Client: The target is a bacterial ribonuclease P protein component: MSEDYQGFRRLRKSWEYKRVKLMGCKYSTPHFVLLVADNVVDMSRLGVTVSRRVGNAVERNKVKRIIREFFRLNREKILDPLDYSVIARRGSAQLLSSEINLELKSLFLKTAINK
The starting antibody Fv is: VH: QVQLQESGPGLVKPSETLSLTCSVSGASMRNVLWIWIRQPAGKGLEWIGRFNVDGNANYNPSLRSRVTMSVDTSKNQFSLKLTSVTAADTAVYYCARSDLGGIGSVAIDYWGQGTLVTVSS VL: DIQMTQSPATLSASVGDRVSITCRASQSIYKGLAWYQQKPGKAPKLLIYKASKLESGVPSRFSGSGSGSEFTLTISSLQPDDFAIYYCQQYYSLHVTFGQGTKVEIK

Predicted complex (target, then binder):
Amino acid sequence: MSEDYQGFRRLRKSWEYKRVKLMGCKYSTPHFVLLVADNVVDMSRLGVTVSRRVGNAVERNKVKRIIREFFRLNREKILDPLDYSVIARRGSAQLLSSEINLELKSLFLKTAINK
Amino acid sequence: QVQLQESGPGLVKPSETLSLTCSVSGASMRNVLWIWIRQPAGKGLEWIGRFNVDGNANYNPSLRSRVTMSVDTSKNQFSLKLTSVTAADTAVYYCARSDLGGIGSVAIDYWGQGTLVTVSS
Amino acid sequence: DIQMTQSPATLSASVGDRVSITCRASQSIYKGLAWYQQKPGKAPKLLIYKASKLESGVPSRFSGSGSGSEFTLTISSLQPDDFAIYYCQQYYSLHVTFGQGTKVEIK
């Protein structure tokens, strides 16, 4: 089934995450890792990983939601039709939403420098 | 300019381990996918495995149990070991790469010259 | 694994001919397809990636088309240097697979 969600789709299957980890270029901030890989579907896709080290289920879901909302709101301005995988590090659940957004912006600025 | 050169023994006895090294010059080991491929005489190409310097790897399932790949970034080298070889493993072995370039992978853009490995008593 | 089937297995042609080689995938691979040329005793050389994008330094007489499960490599006017074996390769999935090859030989 096609995920025709405003040209933005989630990575869902384990092999999709493994592919991005294998082929993606890695960018980091203190609390996040971003992997960016070309894809052959010509649409932006996002995977979010928040391990149990980050916090309890409520905290992890909050971090996931903030990351996904950042990508949703910024897809036309920031995103090329690539695969993006965001991995939250320990400490990310203690950040304010505004602090998370600032780190995510910093990650995308780093990708622009490498273009 | 990028150059890839395979090296290792050209003759390996059955049941022993095939070992090859690829020396890389003219390129960074980072943001690159390193690849091993083989081709039996008169036959098609068979992917063996690929990996990046961060330790992420992916192997041909039919070979996975016999394959080990490694990298030495200080020497700009990466290596292949294939255990328990038989005559069916006789082939030209290529090392290769895909340049990830910050925007993800394209297909295999550089190939070594290839080295023949014969498995024979 | 995704099976890649090339046709024809062998293609006989003359200098100046327009030739086409087909590659069919057992499932959709979108545009995750590359074409390689291999001459006797040499390593393969990348021609086309992402189904239709020409690699740097490859002559413009080479072109690729298709998406999904059916792909074509076309040589618009065959040159003496183009007699070789051609392989397609999918890289959509984690487990890379190659087509069996198409030999283009002089008629």
């Amino acid at each position: 089934m096609s995920e025709d969600y405003q040209g933005f789709r989630r990575l869902r299957k384990s092999w999709e995450y493994k592919r991005v980890k294998l082929m993606g270029c890695k960018y980091s901030t203190p609390h996040f890792v971003l992997l960016v890989a070309d894809n052959v579907v010509d649409m932006s896709r996002l995977g979010v990983t928040v391990s149990r080290r980050v916090g309890n289920a409520v905290e992890r879901n909050k971090v996931k939601r903030i990351i996904r909302e950042f990508f949703r709101l910024n897809r036309e301005k920031i995103l090329d039709p690539l695969d993006y995988s965001v991995i939250a590090r320990r400490g990310s659940a203690q950040l304010l939403s505004s602090e998370i957004n600032l780190e995510l912006k910093s990650l995308f600025l780093k990708t622009a420098i490498n273009k | 300019q990028v150059q890839l050169q395979e090296s290792g023994p050209g003759l390996v006895k059955p049941s022993e381990t095939l070992s090859l090294t690829c020396s890389v010059s003219g390129a960074s080991m980072r943001n690159v996918l390193w690849i091993w491929i083989r081709q039996p005489a008169g036959k098609g190409l068979e992917w063996i495995g690929r990996f990046n310097v961060d330790g992420n790897a992916n192997y041909n399932p039919s070979l996975r149990s016999r394959v080990t790949m490694s990298v030495d970034t200080s020497k700009n080298q990466f290596s292949l070991k294939l255990t328990s070889v038989t005559a069916a493993d006789t082939a030209v072995y290529y090392c290769a790469r895909s340049d990830l370039g910050g925007i993800g992978s394209v297909a295999i853009d550089y190939w070594g010259q290839g080295t023949l490995v014969t498995v024979s008593s | 694994d995704i099976q890649m089937t090339q046709s024809p297995a062998t293609l006989s042609a003359s200098v100046g001919d327009r030739v086409s080689i087909t590659c069919r995938a057992s499932q959709s691979i979108y545009k995750g397809l590359a074409w390689y040329q291999q001459k006797p005793g040499k390593a393969p050389k990348l021609l086309i990636y992402k189904a239709s994008k020409l690699e740097s330094g490859v002559p413009s007489r080479f072109s690729g088309s298709g998406s999904g499960s059916e792909f074509t490599l076309t040589i618009s006017s065959l040159q003496p240097d183009d007699f070789a074996i051609y392989y397609c390769q999918q890289y959509y999935s984690l487990h890379v697979t190659f087509g069996q090859g198409t030999k283009v030989e002089i008629k």
Where do they meet?

Consultant: The modeled site spans the target's helical residues W15, K18, R19, K21, L22 and M23, strand residues C25 and K26, and loop residues G24 and D38 through D42. Numbering is sequential along each chain. All structures and binding effects here are computed, and none has been tested experimentally.

Client: If light-chain Y30Q were the only change, would binding stay the same?

Consultant: Yes, predicted binding is about level. In CDR-L1, tyrosine rests against the target's V40 and V41, while glutamine keeps only V41. The ring seems dispensable, but with no gain, the starting design remains the baseline.

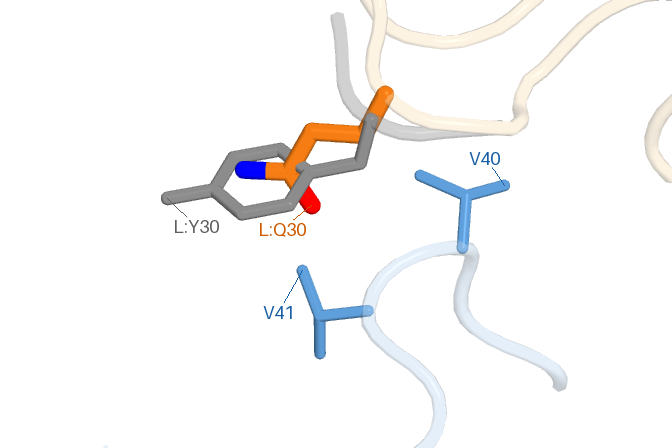
Light-chain Y30Q beside target V40 and V41, with the old side chain gray, the new one orange and target residues blue. The close-ups each come from a single predicted structure, whose polar contacts are dashed; the text counts only contacts that most of the models share.

Client: If I introduce heavy-chain L33Y, does binding go down?

Consultant: No, it is predicted to hold steady. Both side chains, in CDR-H1, contact target L22 and M23, and tyrosine adds a hydrogen bond to the L22 backbone. However, heavy-chain N52 loses its bonds to the K21 and L22 backbone, and heavy-chain N56 loses contact with K21. These changes may cancel out. Leucine stays.

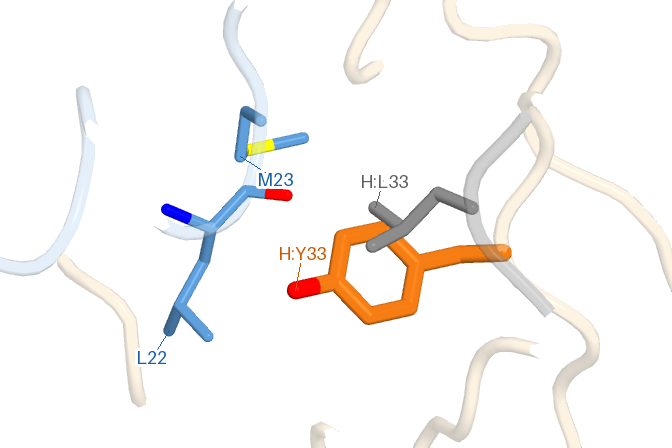
Heavy-chain L33Y with target L22 and M23.

Client: How does the heavy-chain L100K variant rank against the baseline?

Consultant: Above it in predicted binding, so it becomes the baseline. This CDR-H3 leucine lies against target M23, whereas lysine finds no consistent partner in this model. Nearby, heavy-chain G104 gains a backbone-to-backbone hydrogen bond with target V36, so the benefit may come from the loop settling differently.

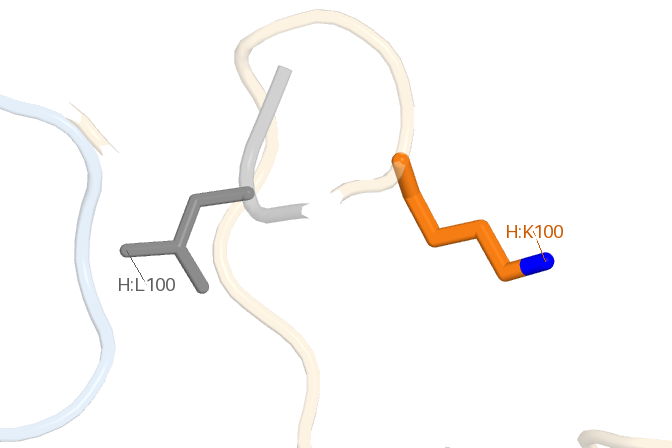
Heavy-chain L100K, with the old binder overlaid on the new pose and no target residue near enough to draw.

Client: Is light-chain Y92F a good or bad idea for binding?

Consultant: Neither, as predicted binding holds. Both rings sit against target W15 and V40 from CDR-L3, suggesting that the hydroxyl adds little. The baseline keeps tyrosine.

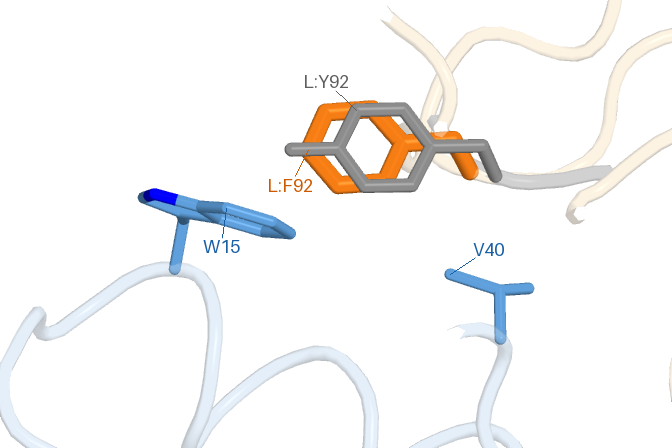
Light-chain Y92F with target W15 and V40.

Client: True or false: heavy-chain L33F together with light-chain Y30F would cost some binding.

Consultant: True, the prediction is weaker binding, and neither is kept. Heavy-chain L33 now only grazes target L22, while phenylalanine reaches both L22 and M23. Light-chain F30 retains tyrosine's contacts with V40 and V41. Elsewhere, heavy-chain N31 loses a hydrogen bond to the target's K26 backbone. That loss may outweigh the added packing, but neither substitution can be blamed individually.

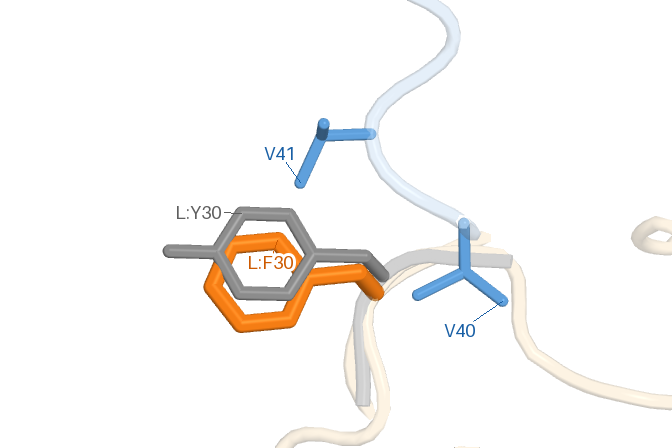
Light-chain Y30F with target V40 and V41.

Client: With heavy-chain V106N as the only difference from the baseline, would binding be unchanged?

Consultant: No, it is predicted to increase, and this variant becomes the baseline. Valine and asparagine both touch target M23 from CDR-H3, so the contacts don't explain the gain. A polar side chain may simply suit this environment better.

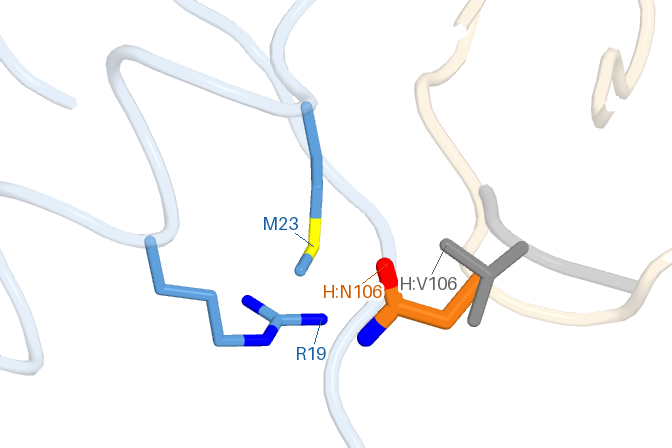
Heavy-chain V106N with target R19 and M23.

Client: If I introduce heavy-chain V32A and N56D together, does binding drop?

Consultant: No, predicted binding rises, and both are carried forward. Position 32, in CDR-H1, makes no lasting target contact with either residue. In CDR-H2, aspartate keeps asparagine's packing against target K21 and L22 and adds a salt bridge to K21. Heavy-chain L33 also gains contact with M23, while heavy-chain I103 loses target A37. The charge pair is a plausible cause, though this variant cannot separate the two substitutions.

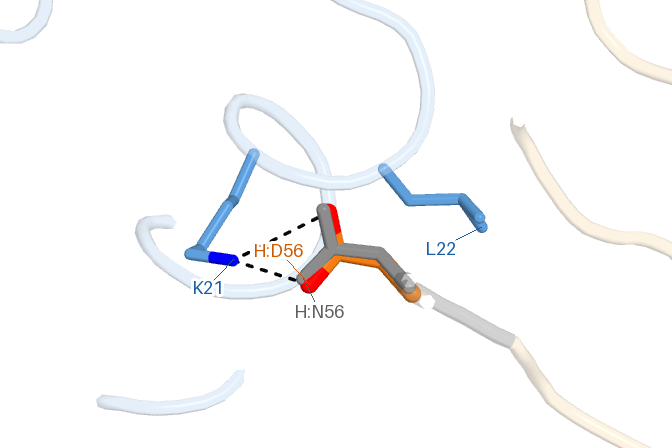
Heavy-chain N56D with target K21 and L22.

Client: Where does heavy-chain D54N rank against the baseline?

Consultant: About level in predicted binding. This CDR-H2 aspartate only brushes target K26, and asparagine has no stable contact, so the charge apparently contributes little. Aspartate stays.

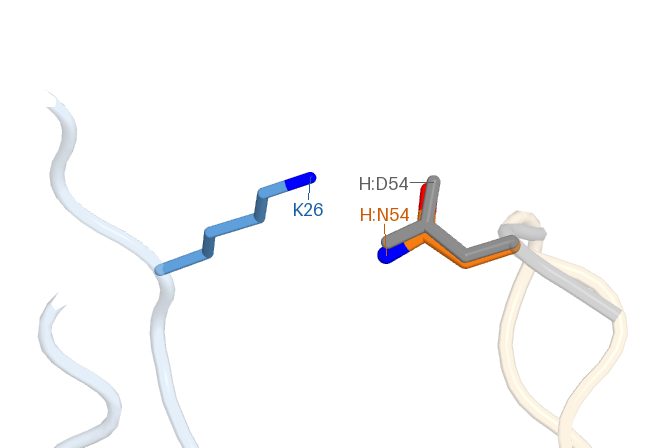
Heavy-chain D54N with target K26.

Client: And heavy-chain N106T: good idea or bad?

Consultant: Neither, since binding is expected to hold. Threonine contacts target M23 just as asparagine does. It resembles the original valine in shape yet performs like asparagine, which supports a preference for polarity here. Asparagine remains.

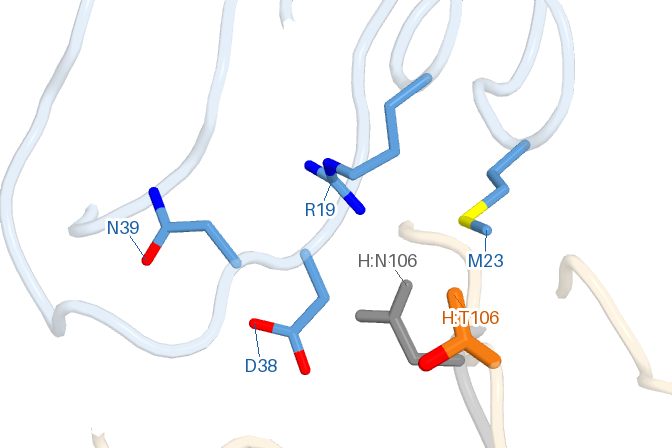
Heavy-chain N106T with target R19, M23, D38 and N39.

Client: True or false: light-chain K50R would sacrifice some binding.

Consultant: False, predicted binding is retained. From CDR-L2, either residue forms salt bridges with target D38 and D42 and a hydrogen bond to the N39 backbone. Heavy-chain I103 loses contact with target L82 at no evident cost. Either positive side chain seems to suit this acidic loop, and the baseline keeps lysine.

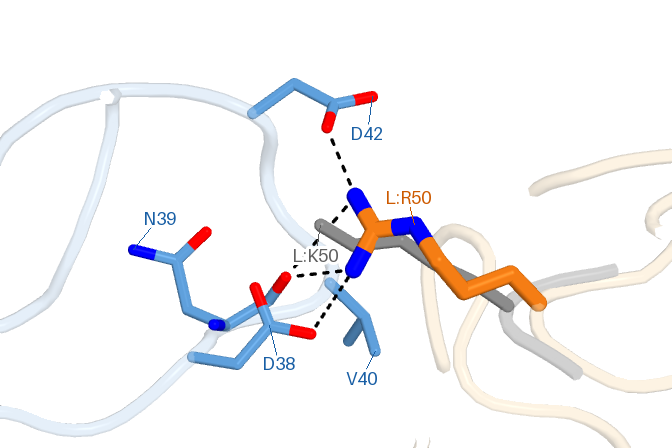
Light-chain K50R with target D38, N39, V40 and D42.

Client: If light-chain L94T were the sole change, would binding remain the same?

Consultant: No, it is predicted to decrease. This CDR-L3 leucine nestles against target W15, K18 and R19, where an aromatic ring and long carbon chains offer nonpolar surface. The shorter, more polar threonine loses all of that, and heavy-chain I103 regaining target A37 apparently cannot compensate. Leucine stays.

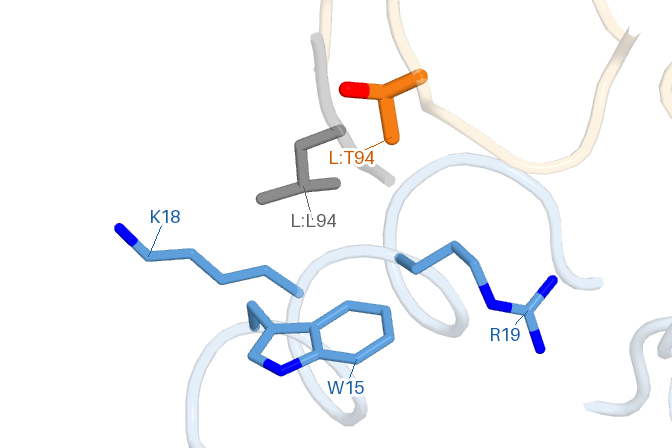
Light-chain L94T with target W15, K18 and R19.

Client: So if I introduce heavy-chain I103H, does binding fall?

Consultant: No, it goes up in the prediction, making this the baseline. The CDR-H3 isoleucine lies against target D38 and L82, while histidine has no persistent contact. Moving a nonpolar group away from charged D38 might help, but no new contact accounts for the result.

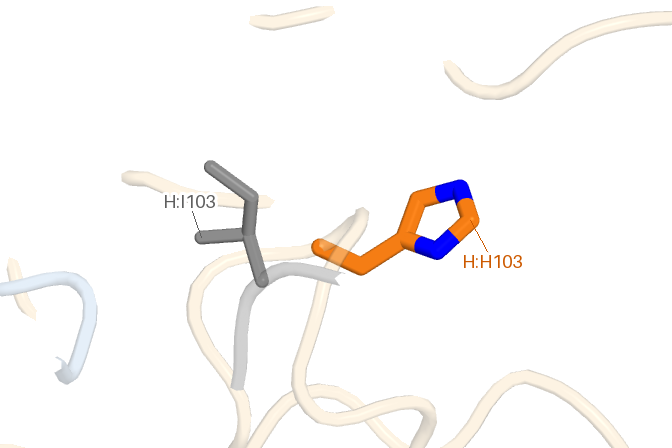
Heavy-chain I103H, with the old binder superimposed on the new pose and no target residue within drawing range.

Client: How should heavy-chain N52H rank against the baseline?

Consultant: Below it in predicted binding. This CDR-H2 asparagine hydrogen-bonds to the backbone of target K21 and L22, and histidine makes no reliable contact. Heavy-chain D56 also loses its hold on L22, as does light-chain L94 on W15. The bulkier ring probably fits poorly against the helix, so asparagine is retained.

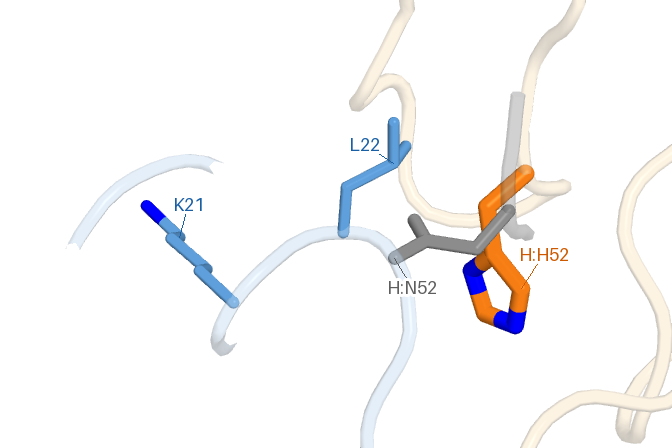
Heavy-chain N52H with target K21 and L22.

Client: Is heavy-chain D56W with light-chain K31Y a good or bad idea?

Consultant: Bad by the prediction: binding drops, and both are discarded. Tryptophan still contacts target K21 and L22 but gives up the K21 salt bridge. In CDR-L1, tyrosine preserves the backbone hydrogen bond with target V40 and leans on V40 and D42, but forfeits lysine's salt bridge to D42. Light-chain L94 also loses target K18. Trading charge pairs for aromatic packing is the likely problem, though each substitution's share is unknown.

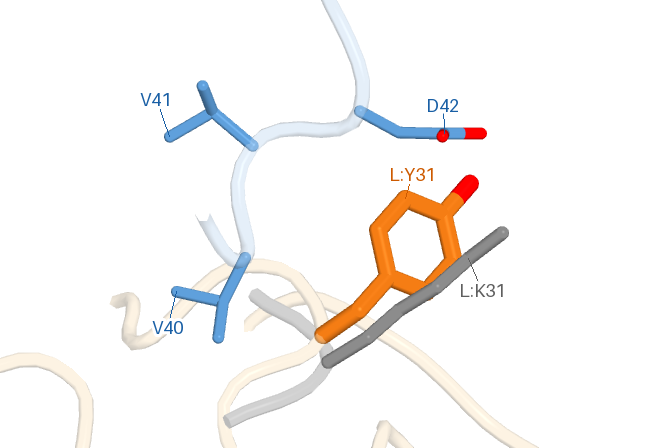
Light-chain K31Y with target V40, V41 and D42.

Client: Which design is best overall?

Consultant: The one carrying heavy-chain V32A, N56D, L100K, I103H and V106N. Its predicted binding is far better than the starting design's, with moderate confidence in the modeled interface. Its sequence is: VH: QVQLQESGPGLVKPSETLSLTCSVSGASMRNALWIWIRQPAGKGLEWIGRFNVDGDANYNPSLRSRVTMSVDTSKNQFSLKLTSVTAADTAVYYCARSDKGGHGSNAIDYWGQGTLVTVSS VL: DIQMTQSPATLSASVGDRVSITCRASQSIYKGLAWYQQKPGKAPKLLIYKASKLESGVPSRFSGSGSGSEFTLTISSLQPDDFAIYYCQQYYSLHVTFGQGTKVEIK

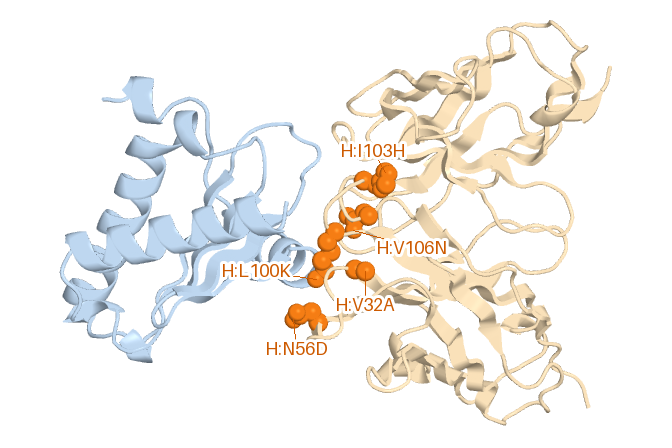
The final complex, with the target pale blue, the binder pale orange and side chains that differ from the start as orange spheres.

Client: What does this target want from a binder?

Consultant: The predictions favor matched charges around nonpolar packing. On the light chain, that means K31 and lysine or arginine at 50 facing the target's acidic D38/D42 loop. Aromatic rings at 91 and 92 cover target V40, and leucine at 94 meets W15, K18 and R19.

On the heavy chain, they favor compact N52 bonding to the target's K21 and L22 backbone, with L33 and R50 packing on L22. D56 pairs with K21, although its benefit is seen only alongside V32A. CDR-H3 does better with polar residues: histidine at 103, asparagine or threonine at 106, and lysine at 100, which in the final model contacts target M23 and G24 and hydrogen-bonds to the G24 backbone.

The predictions argue against threonine at light-chain 94, histidine at heavy-chain 52, phenylalanines at heavy-chain 33 and light-chain 30 together, and swapping both heavy-chain D56 and light-chain K31 for aromatics.